# Nanobody substitutions against a Weissella KTSC domain-containing protein

Target, the KTSC domain-containing protein: MEWIPVVSSNLNAIYYDAADSTIYINFKNGTAYAYPNTSIELFNDLLSAPSKGQFHHLYIKHLPYRRIS

Starting nanobody: QVQLVESGGGLVQAGGSLRLSCAASGNSFRRGLVGWYRQTPGSQRELVATINLYVANNAGNTNYVDSVKGRFTISGDNAKNTVYLQMSSLKPEDTAVYYCNLEKLDLRTGEPYDYWGQGTQVTVSS

In silico complex, binder last:
């Protein structure tokens, strides 16, 4: 998994797997989550968001997820 | 500028149904989190249901408070730029002013901002 490091108070790195249509988020507290059935458009918007923590809170946090670490 | 207009409220007997509509003008609901809220006199507005229009194809794009689960359904129609709240099995305690809210992030600051509609009265008689 090739994580993309980000500048954020809460997020450490993010990744998109196009084969699985899944956003992966690694948080600074050491946890990581997979959000299936998400688009590359949503991922690119997260990647470019001025506040990735606010973007995750508003648009991603409540989506179905799997904890992966 | 986005304007939100609710409609579909009214008087209905307990056990009945209503469909509320929230239509946006100026800008679309695209990339928005749209919510229905309700308020009784003397209380703060409380959340009823949300739809996350960023992820229209994700089955988890809607959320409901426990008191309305199984009775209310939120949905969107992108072609009409409209969000609906289908209310069934209505109870007197559902009586309130219902408001539509559109929340987005400011593209420059990343801070949330929102728009509210004027509200529509729903009255459920026993």
């Amino acid at each position: 998994m090739e994580w993309i490091p980000v500048v954020s108070s809460n997020l450490n790195a993010i990744y998109y797997d196009a084969a699985d249509s899944t956003i992966y988020i690694n948080f600074k507290n050491g946890t990581a989550y997979a959000y299936p059935n998400t688009s590359i458009e949503l991922f690119n918007d997260l990647l470019s968001a001025p506040s990735k923590g606010q973007f995750h809170h508003l648009y991603i946090k409540h989506l179905p997820y799997r904890r992966i670490s | 500028q986005v304007q939100l207009v609710e409609s579909g409220g009214g008087l209905v007997q307990a056990g009945g149904s209503l469909r509320l509509s929230c239509a946006a003008s100026g800008n679309s609901f695209r990339r928005g989190l749209v919510g229905w809220y309700r308020q009784t006199p003397g209380s703060q507005r409380e959340l009823v249901a949300t739809i996350n229009l960023y992820v229209a194809n994700n089955a988890g794009n809607t959320n409901y408070v426990d008191s309305v689960k199984g009775r209310f359904t939120i949905s969107g129609d992108n072609a009409k730029n409209t969000v609906y709240l289908q209310m069934s099995s209505l109870k007197p305690e559902d009586t309130a002013v219902y408001y539509c809210n559109l929340e987005k992030l400011d593209l420059r600051t990343g801070e949330p901002y929102d728009y509210w509609g004027q509200g529509t009265q729903v009255t459920v008689s026993s």

The site combines helical target residues, including acidic Glu41 and Asp45 and hydrophobic Leu42, Phe55, Leu58 and Tyr59, with neighboring loops. The binder approaches it with all three CDRs. Numbering is sequential along each chain and follows no antibody scheme.

All structures and binding changes here are computational predictions, not experimental observations. Each variant is built on, and compared with, the template: the best design up to that point.

## Val55Ile, Glu103Asp and Lys104Ser

According to the prediction, these substitutions make the binder far worse at holding the target. In the template, binder Val55 in CDR2 rests against target Leu42 and Leu63. In CDR3, Glu103 lies against target Leu58, and Lys104 grazes Leu58 and Tyr59. The variant cannot be placed reliably, so its contacts offer no explanation.

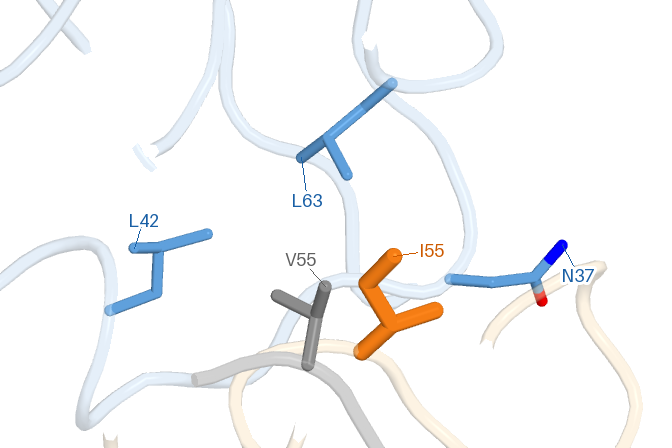
Val55Ile near target Asn37, Leu42 and Leu63, with the old side chain gray, the new one orange and the target blue. These views use one predicted model apiece and draw its polar contacts as dashes; the text counts only contacts that most of the models share.

## Glu103Asp, Arg108Ser and Gly110Asp

Predicted binding of this variant falls far below the template's, again without a dependable bound structure. Binder Arg108 and Gly110 only skim the region around target Pro50. Both variants so far shorten Glu103 and shift CDR3 toward negative charge, which may suit an acidic site poorly, but neither isolates a cause.

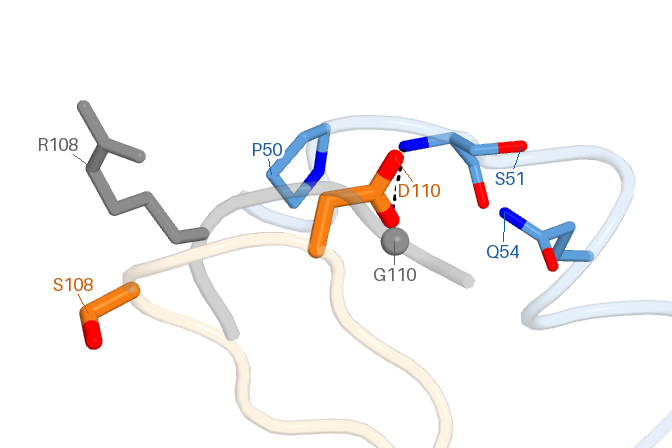
Gly110Asp and Arg108Ser with target Pro50, Ser51 and Gln54.

## Leu33Tyr and Glu103Lys

This pair appears beneficial to predicted binding, and the variant becomes the template. In CDR1, binder Tyr33 keeps leucine's contact with target Leu58 and extends to His62. Binder Lys103 lies against Leu58 as glutamate did. Its long aliphatic stem could suit that leucine while removing a negative charge, though no new salt bridge forms. Either substitution could account for the gain.

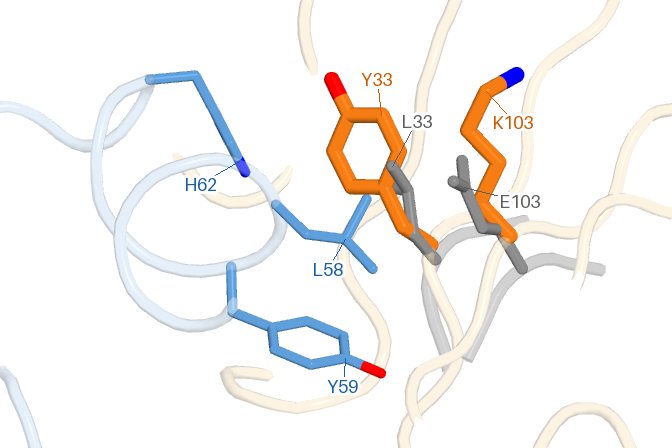
Leu33Tyr and Glu103Lys with target Leu58, Tyr59 and His62.

## Tyr33Val, Val55Leu and Leu105Ile

Under these substitutions, predicted affinity goes up, and all three carry forward. Binder Val33 stays on target Leu58 and trades His62 for Tyr59. Binder Leu55 keeps target Leu63 and trades Leu42 for Thr38. In CDR3, Ile105 loses target Phe55 but retains Gln54, Leu58 and Tyr59, including the backbone hydrogen bond to Tyr59.

Elsewhere, binder Leu107 meets target Asp45, binder Asn63 bonds to the backbone of target His62, and binder Asn58 loses its bond to the Pro36 backbone. The gain may reflect a better overall fit of aliphatic side chains.

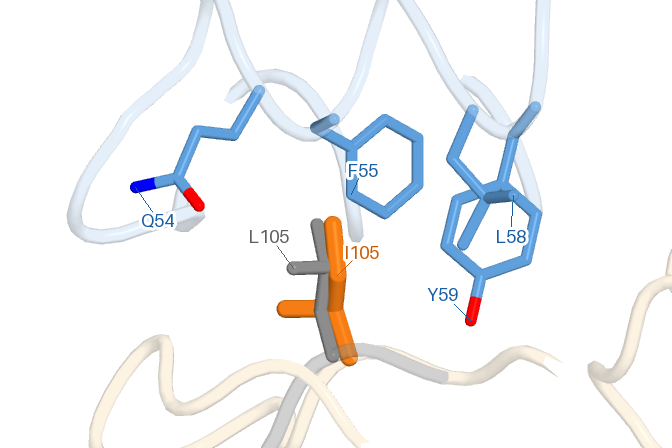
Leu105Ile with target Gln54, Phe55, Leu58 and Tyr59.

## Gly32Met, Leu55Gly and Asn58Asp

In this variant, the binder's modelled hold on the target is much weaker. Binder Gly55 has no side chain to replace leucine's contacts with target Thr38 and Leu63, while Met32 only brushes target Tyr59, as glycine did. Binder Asp58 gains hydrogen bonds to target Ser39 and contact with Leu42, and binder Leu107 reaches target Phe55. These additions plausibly fail to repay the lost hydrophobic cover at position 55.

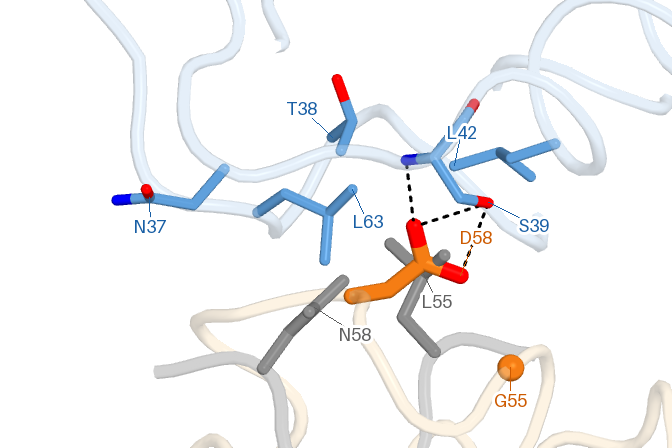
Asn58Asp and Leu55Gly with target Asn37, Thr38, Ser39, Leu42 and Leu63.

## Arg30Gln, Val33Tyr and Thr109Val

Computed binding by this variant trails the template's by a wide margin. Neutral Gln30 in CDR1 gives up arginine's salt bridge to target Glu41. Binder Tyr33 again trades target Tyr59 for His62, Val109 remains marginal near target Pro50, and Leu107 gains target Phe55. Tyr33 featured in an earlier improvement, so the lost charge is a reasonable suspect, although tyrosine may also fit this template less well.

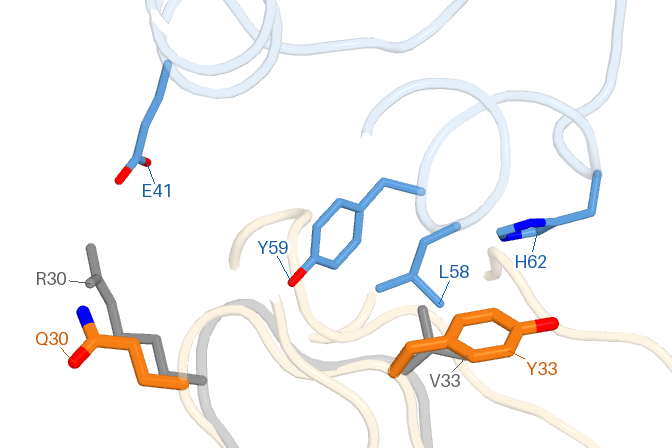
Val33Tyr and Arg30Gln with target Glu41, Leu58, Tyr59 and His62.

## Tyr54Ala, Leu55Asn and Leu107Trp

The prediction makes this variant far worse at holding the target. Binder Tyr54 in CDR2 spans target Leu42, Asp45, Phe55 and Tyr59 and hydrogen-bonds to Asp45. Alanine keeps only Tyr59.

Binder Asn55 leaves target Leu63, touches Thr38 and Leu42, and hydrogen-bonds to Asn37 and Ser39, while binder Asn57 settles against the same loop. Binder Trp107 adds target Ala49 and Phe55 to its Asp45 contact. These peripheral gains apparently cannot replace a central aromatic ring and the neighboring leucine.

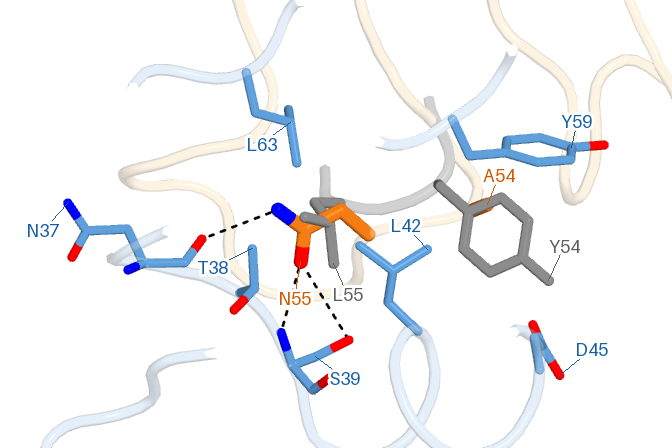
Leu55Asn and Tyr54Ala with target Asn37, Ser39, Leu42, Asp45, Tyr59 and Leu63.

## Gly32Ser, Ala56Leu and Glu111Lys

Predicted binding is judged better than the template's, and all three substitutions are kept. Binder Ser32 still only grazes target Tyr59, and neither position 56 nor 111 engages the target consistently before or after. The added contact is between binder Asn58 and target Asn37, which explains little. Altered loop shape or a more positive binder could contribute.

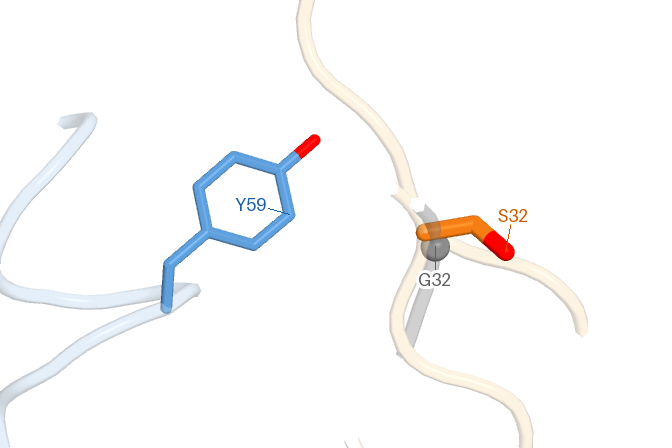
Gly32Ser beside target Tyr59.

## Val33Leu and Val34Met

These substitutions appear favorable for predicted binding and enter the template. Binder Leu33, the starting residue restored, keeps target Leu58 and lets go of Tyr59. Met34, like valine, makes no lasting contact with the target.

Binder Arg31 now also lies against target Glu41, and Leu107 adds target Ala49 and Phe55, suggesting that the loops seat differently. Binder Arg30 loses its salt bridge to Glu41, so that bridge seems dispensable here, and its loss alone may not explain the Arg30Gln variant.

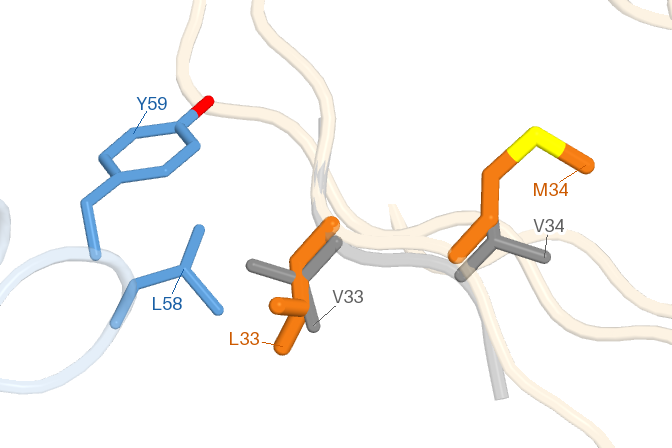
Val33Leu and Val34Met with target Leu58 and Tyr59.

## Leu53Tyr and Leu56Ala

With this pair, predicted affinity drops sharply. Neither CDR2 position touches the target consistently in either design, yet their neighbors lose contacts: binder Tyr54 with target Glu41, Leu55 with target Leu42, and Asn58 with target Asn37. The Arg30 salt bridge to Glu41 returns without rescuing the variant. Positions 53 and 56 may help shape the loop that presents the contacting residues.

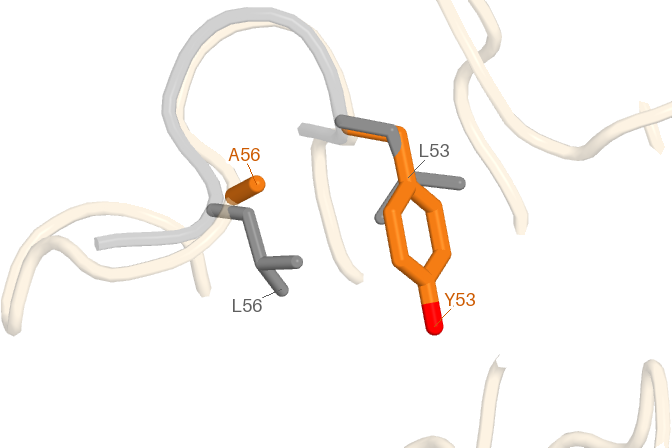
Leu53Tyr and Leu56Ala, with no target residue near enough to be drawn.

## Leu33Trp and Ile105Trp

This variant's modelled grip is far weaker, and no trustworthy complex emerges. In the template, binder Leu33 and Ile105 both meet target Leu58, and Ile105 also covers Gln54, Phe55 and Tyr59. Two bulky indole rings could crowd this helical surface and disturb the backbone hydrogen bond from position 105 to Tyr59.

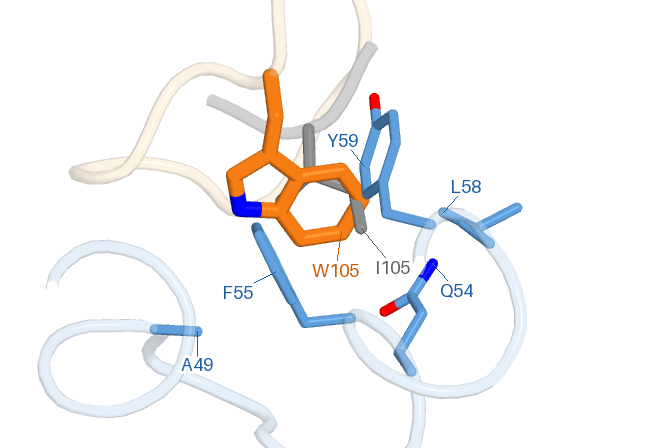
Ile105Trp with target Ala49, Gln54, Phe55, Leu58 and Tyr59.

## Tyr54Phe, Leu55Glu and Asn58Ile

Computed binding falls far short of the template's, and the variant's position on the target is uncertain. Binder Phe54 lacks the hydroxyl that can bond to target Asp45. Glu55 puts a charge where leucine covers target Leu42 and Leu63, and Ile58 lacks the amide suited to bonding with the target Asn37 backbone. Any of these could be costly.

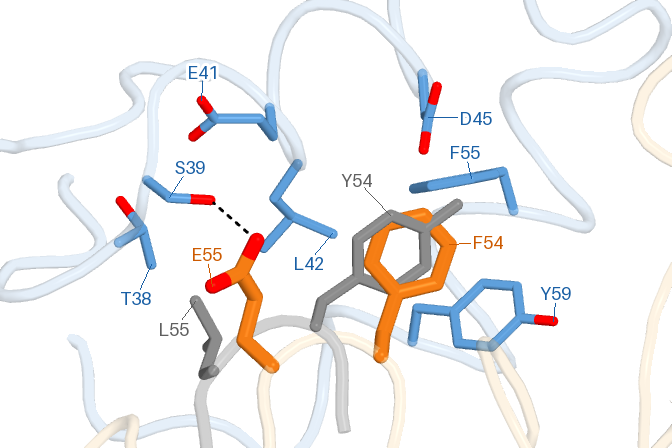
Tyr54Phe and Leu55Glu with target Thr38, Glu41, Leu42, Asp45, Phe55 and Tyr59.

## Asn52Phe and Ala59Ser

According to the prediction, this pair greatly loosens the binder's hold, leaving no reliable bound arrangement. In the template, binder Asn52 in CDR2 hydrogen-bonds to the backbone of target Tyr59, which a phenylalanine side chain cannot do. Binder Ala59 only skims target Asn37, making position 52 the likelier cause.

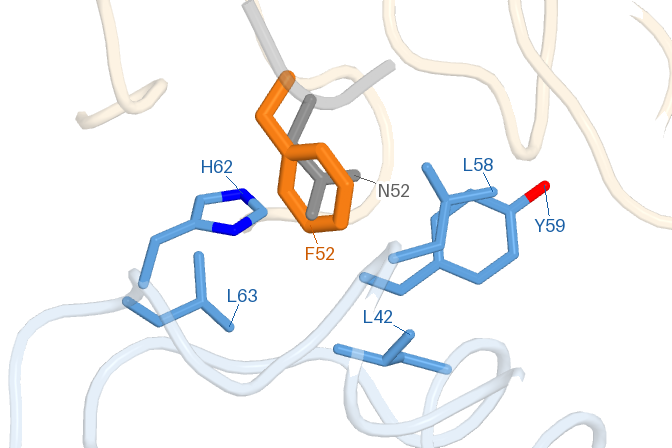
Asn52Phe with target Leu42, Leu58, Tyr59, His62 and Leu63.

## Arg31Lys, Asn52Met and Lys104Leu

Against the template, this variant's predicted binding is judged far worse. Binder Lys31 preserves the salt bridges to target Glu41 and Asp45 and the backbone bond to Tyr59, but loses arginine's close packing with Glu41. Met52 rests against target Tyr59 without the hydrogen bond, and Leu104 stays marginal. Binder Leu33 also loses target Leu58, and Tyr54 loses Glu41. Keeping the salt bridges seems insufficient when the surrounding fit changes.

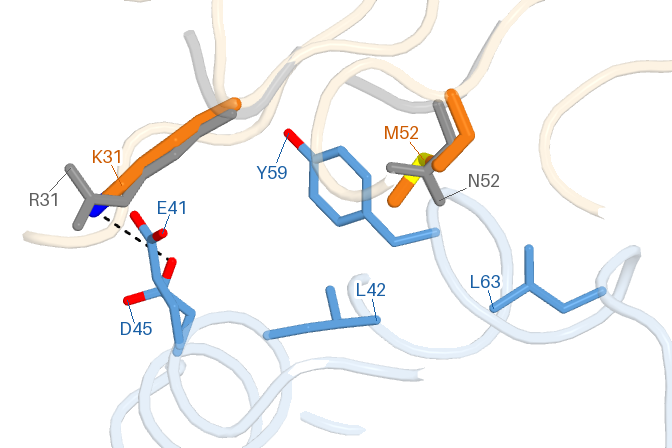
Arg31Lys and Asn52Met with target Glu41, Leu42, Asp45, Tyr59 and Leu63.

## Leu33Val, Asn52Phe and Leu55Gln

Together these appear strongly detrimental to predicted binding. Binder Val33 regains target Tyr59, and Phe52 contacts target Tyr59, His62 and Leu63 but forfeits the hydrogen bond. Binder Gln55 keeps target Thr38 and bonds to the Asn37 backbone while leaving Ser39, Leu42 and Leu63. Binder Asn58 loses packing with Asn37, and Leu107 with target Ala49. Nonpolar contact at 52 and polar contact at 55 seem to reverse what this surface prefers.

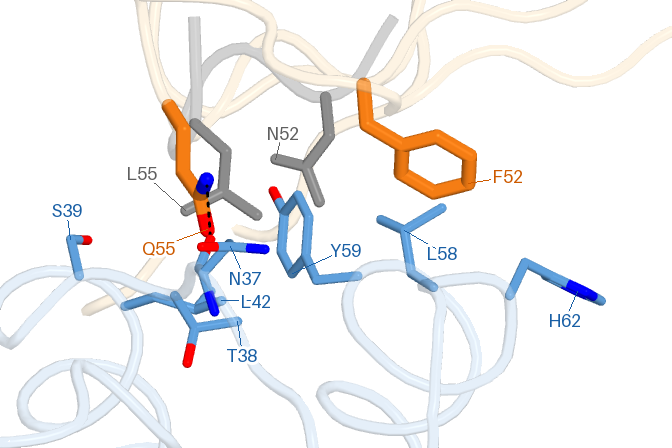
Leu55Gln and Asn52Phe with target Asn37, Thr38, Leu42, Leu58, Tyr59 and His62.

## Arg31Gly, Asn58Asp and Lys111Glu

Under these substitutions, expected affinity goes down steeply, and the complex cannot be modelled with confidence. Binder Gly31 removes the side chain that pairs with target Glu41 and Asp45. Asp58 adds negative charge beside target Asn37, and Glu111 reverses a charge outside the interface. All three make the binder more negative, plausibly a poor match for this acidic patch.

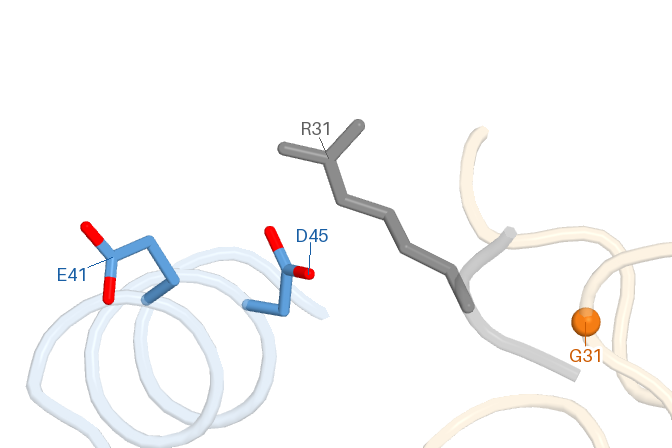
Arg31Gly with target Glu41 and Asp45.

## The final design

The best design is the template produced by Val33Leu and Val34Met. It differs from the start by Gly32Ser, Val34Met, Val55Leu, Ala56Leu, Glu103Lys, Leu105Ile and Glu111Lys. Its predicted binding is far better than the starting nanobody's, and its interface is modelled with confidence.

Final sequence: QVQLVESGGGLVQAGGSLRLSCAASGNSFRRSLMGWYRQTPGSQRELVATINLYLLNNAGNTNYVDSVKGRFTISGDNAKNTVYLQMSSLKPEDTAVYYCNLKKIDLRTGKPYDYWGQGTQVTVSS

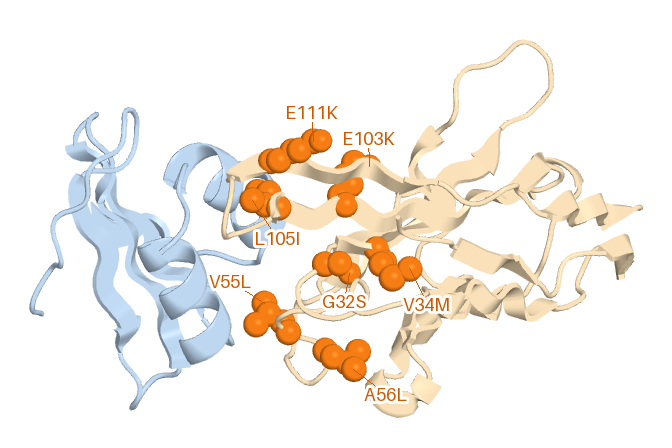
The whole final complex, with the target pale blue, the binder pale orange and side chains that differ from the start as orange spheres.

## What this target wants from a binder

Every variant combines substitutions, so preferences at single positions remain inferences. The predictions favor arginine at binder position 31, pairing with target Glu41 and Asp45, and tyrosine at 54, covering Leu42, Phe55 and Tyr59 while hydrogen-bonding to Asp45. They favor asparagine at binder positions 52 and 58, bonding to the target backbone at Tyr59 and Asn37 respectively.

Medium-sized aliphatic side chains complete the favored interface. Binder Leu55 covers target Leu42 and Leu63, Leu33 and Ile105 meet target Leu58 alongside Lys103, and Leu107 reaches target Ala49 and Phe55. Binder Leu53 and Leu56 may support CDR2 indirectly.

The predictions disfavor variants with added negative charge, a hydrophobic residue at 52, glycine or a polar residue at 55, replacements for Arg31 or Tyr54, or tryptophans at both 33 and 105. New contacts around the rim do not appear to compensate for losing the central ones.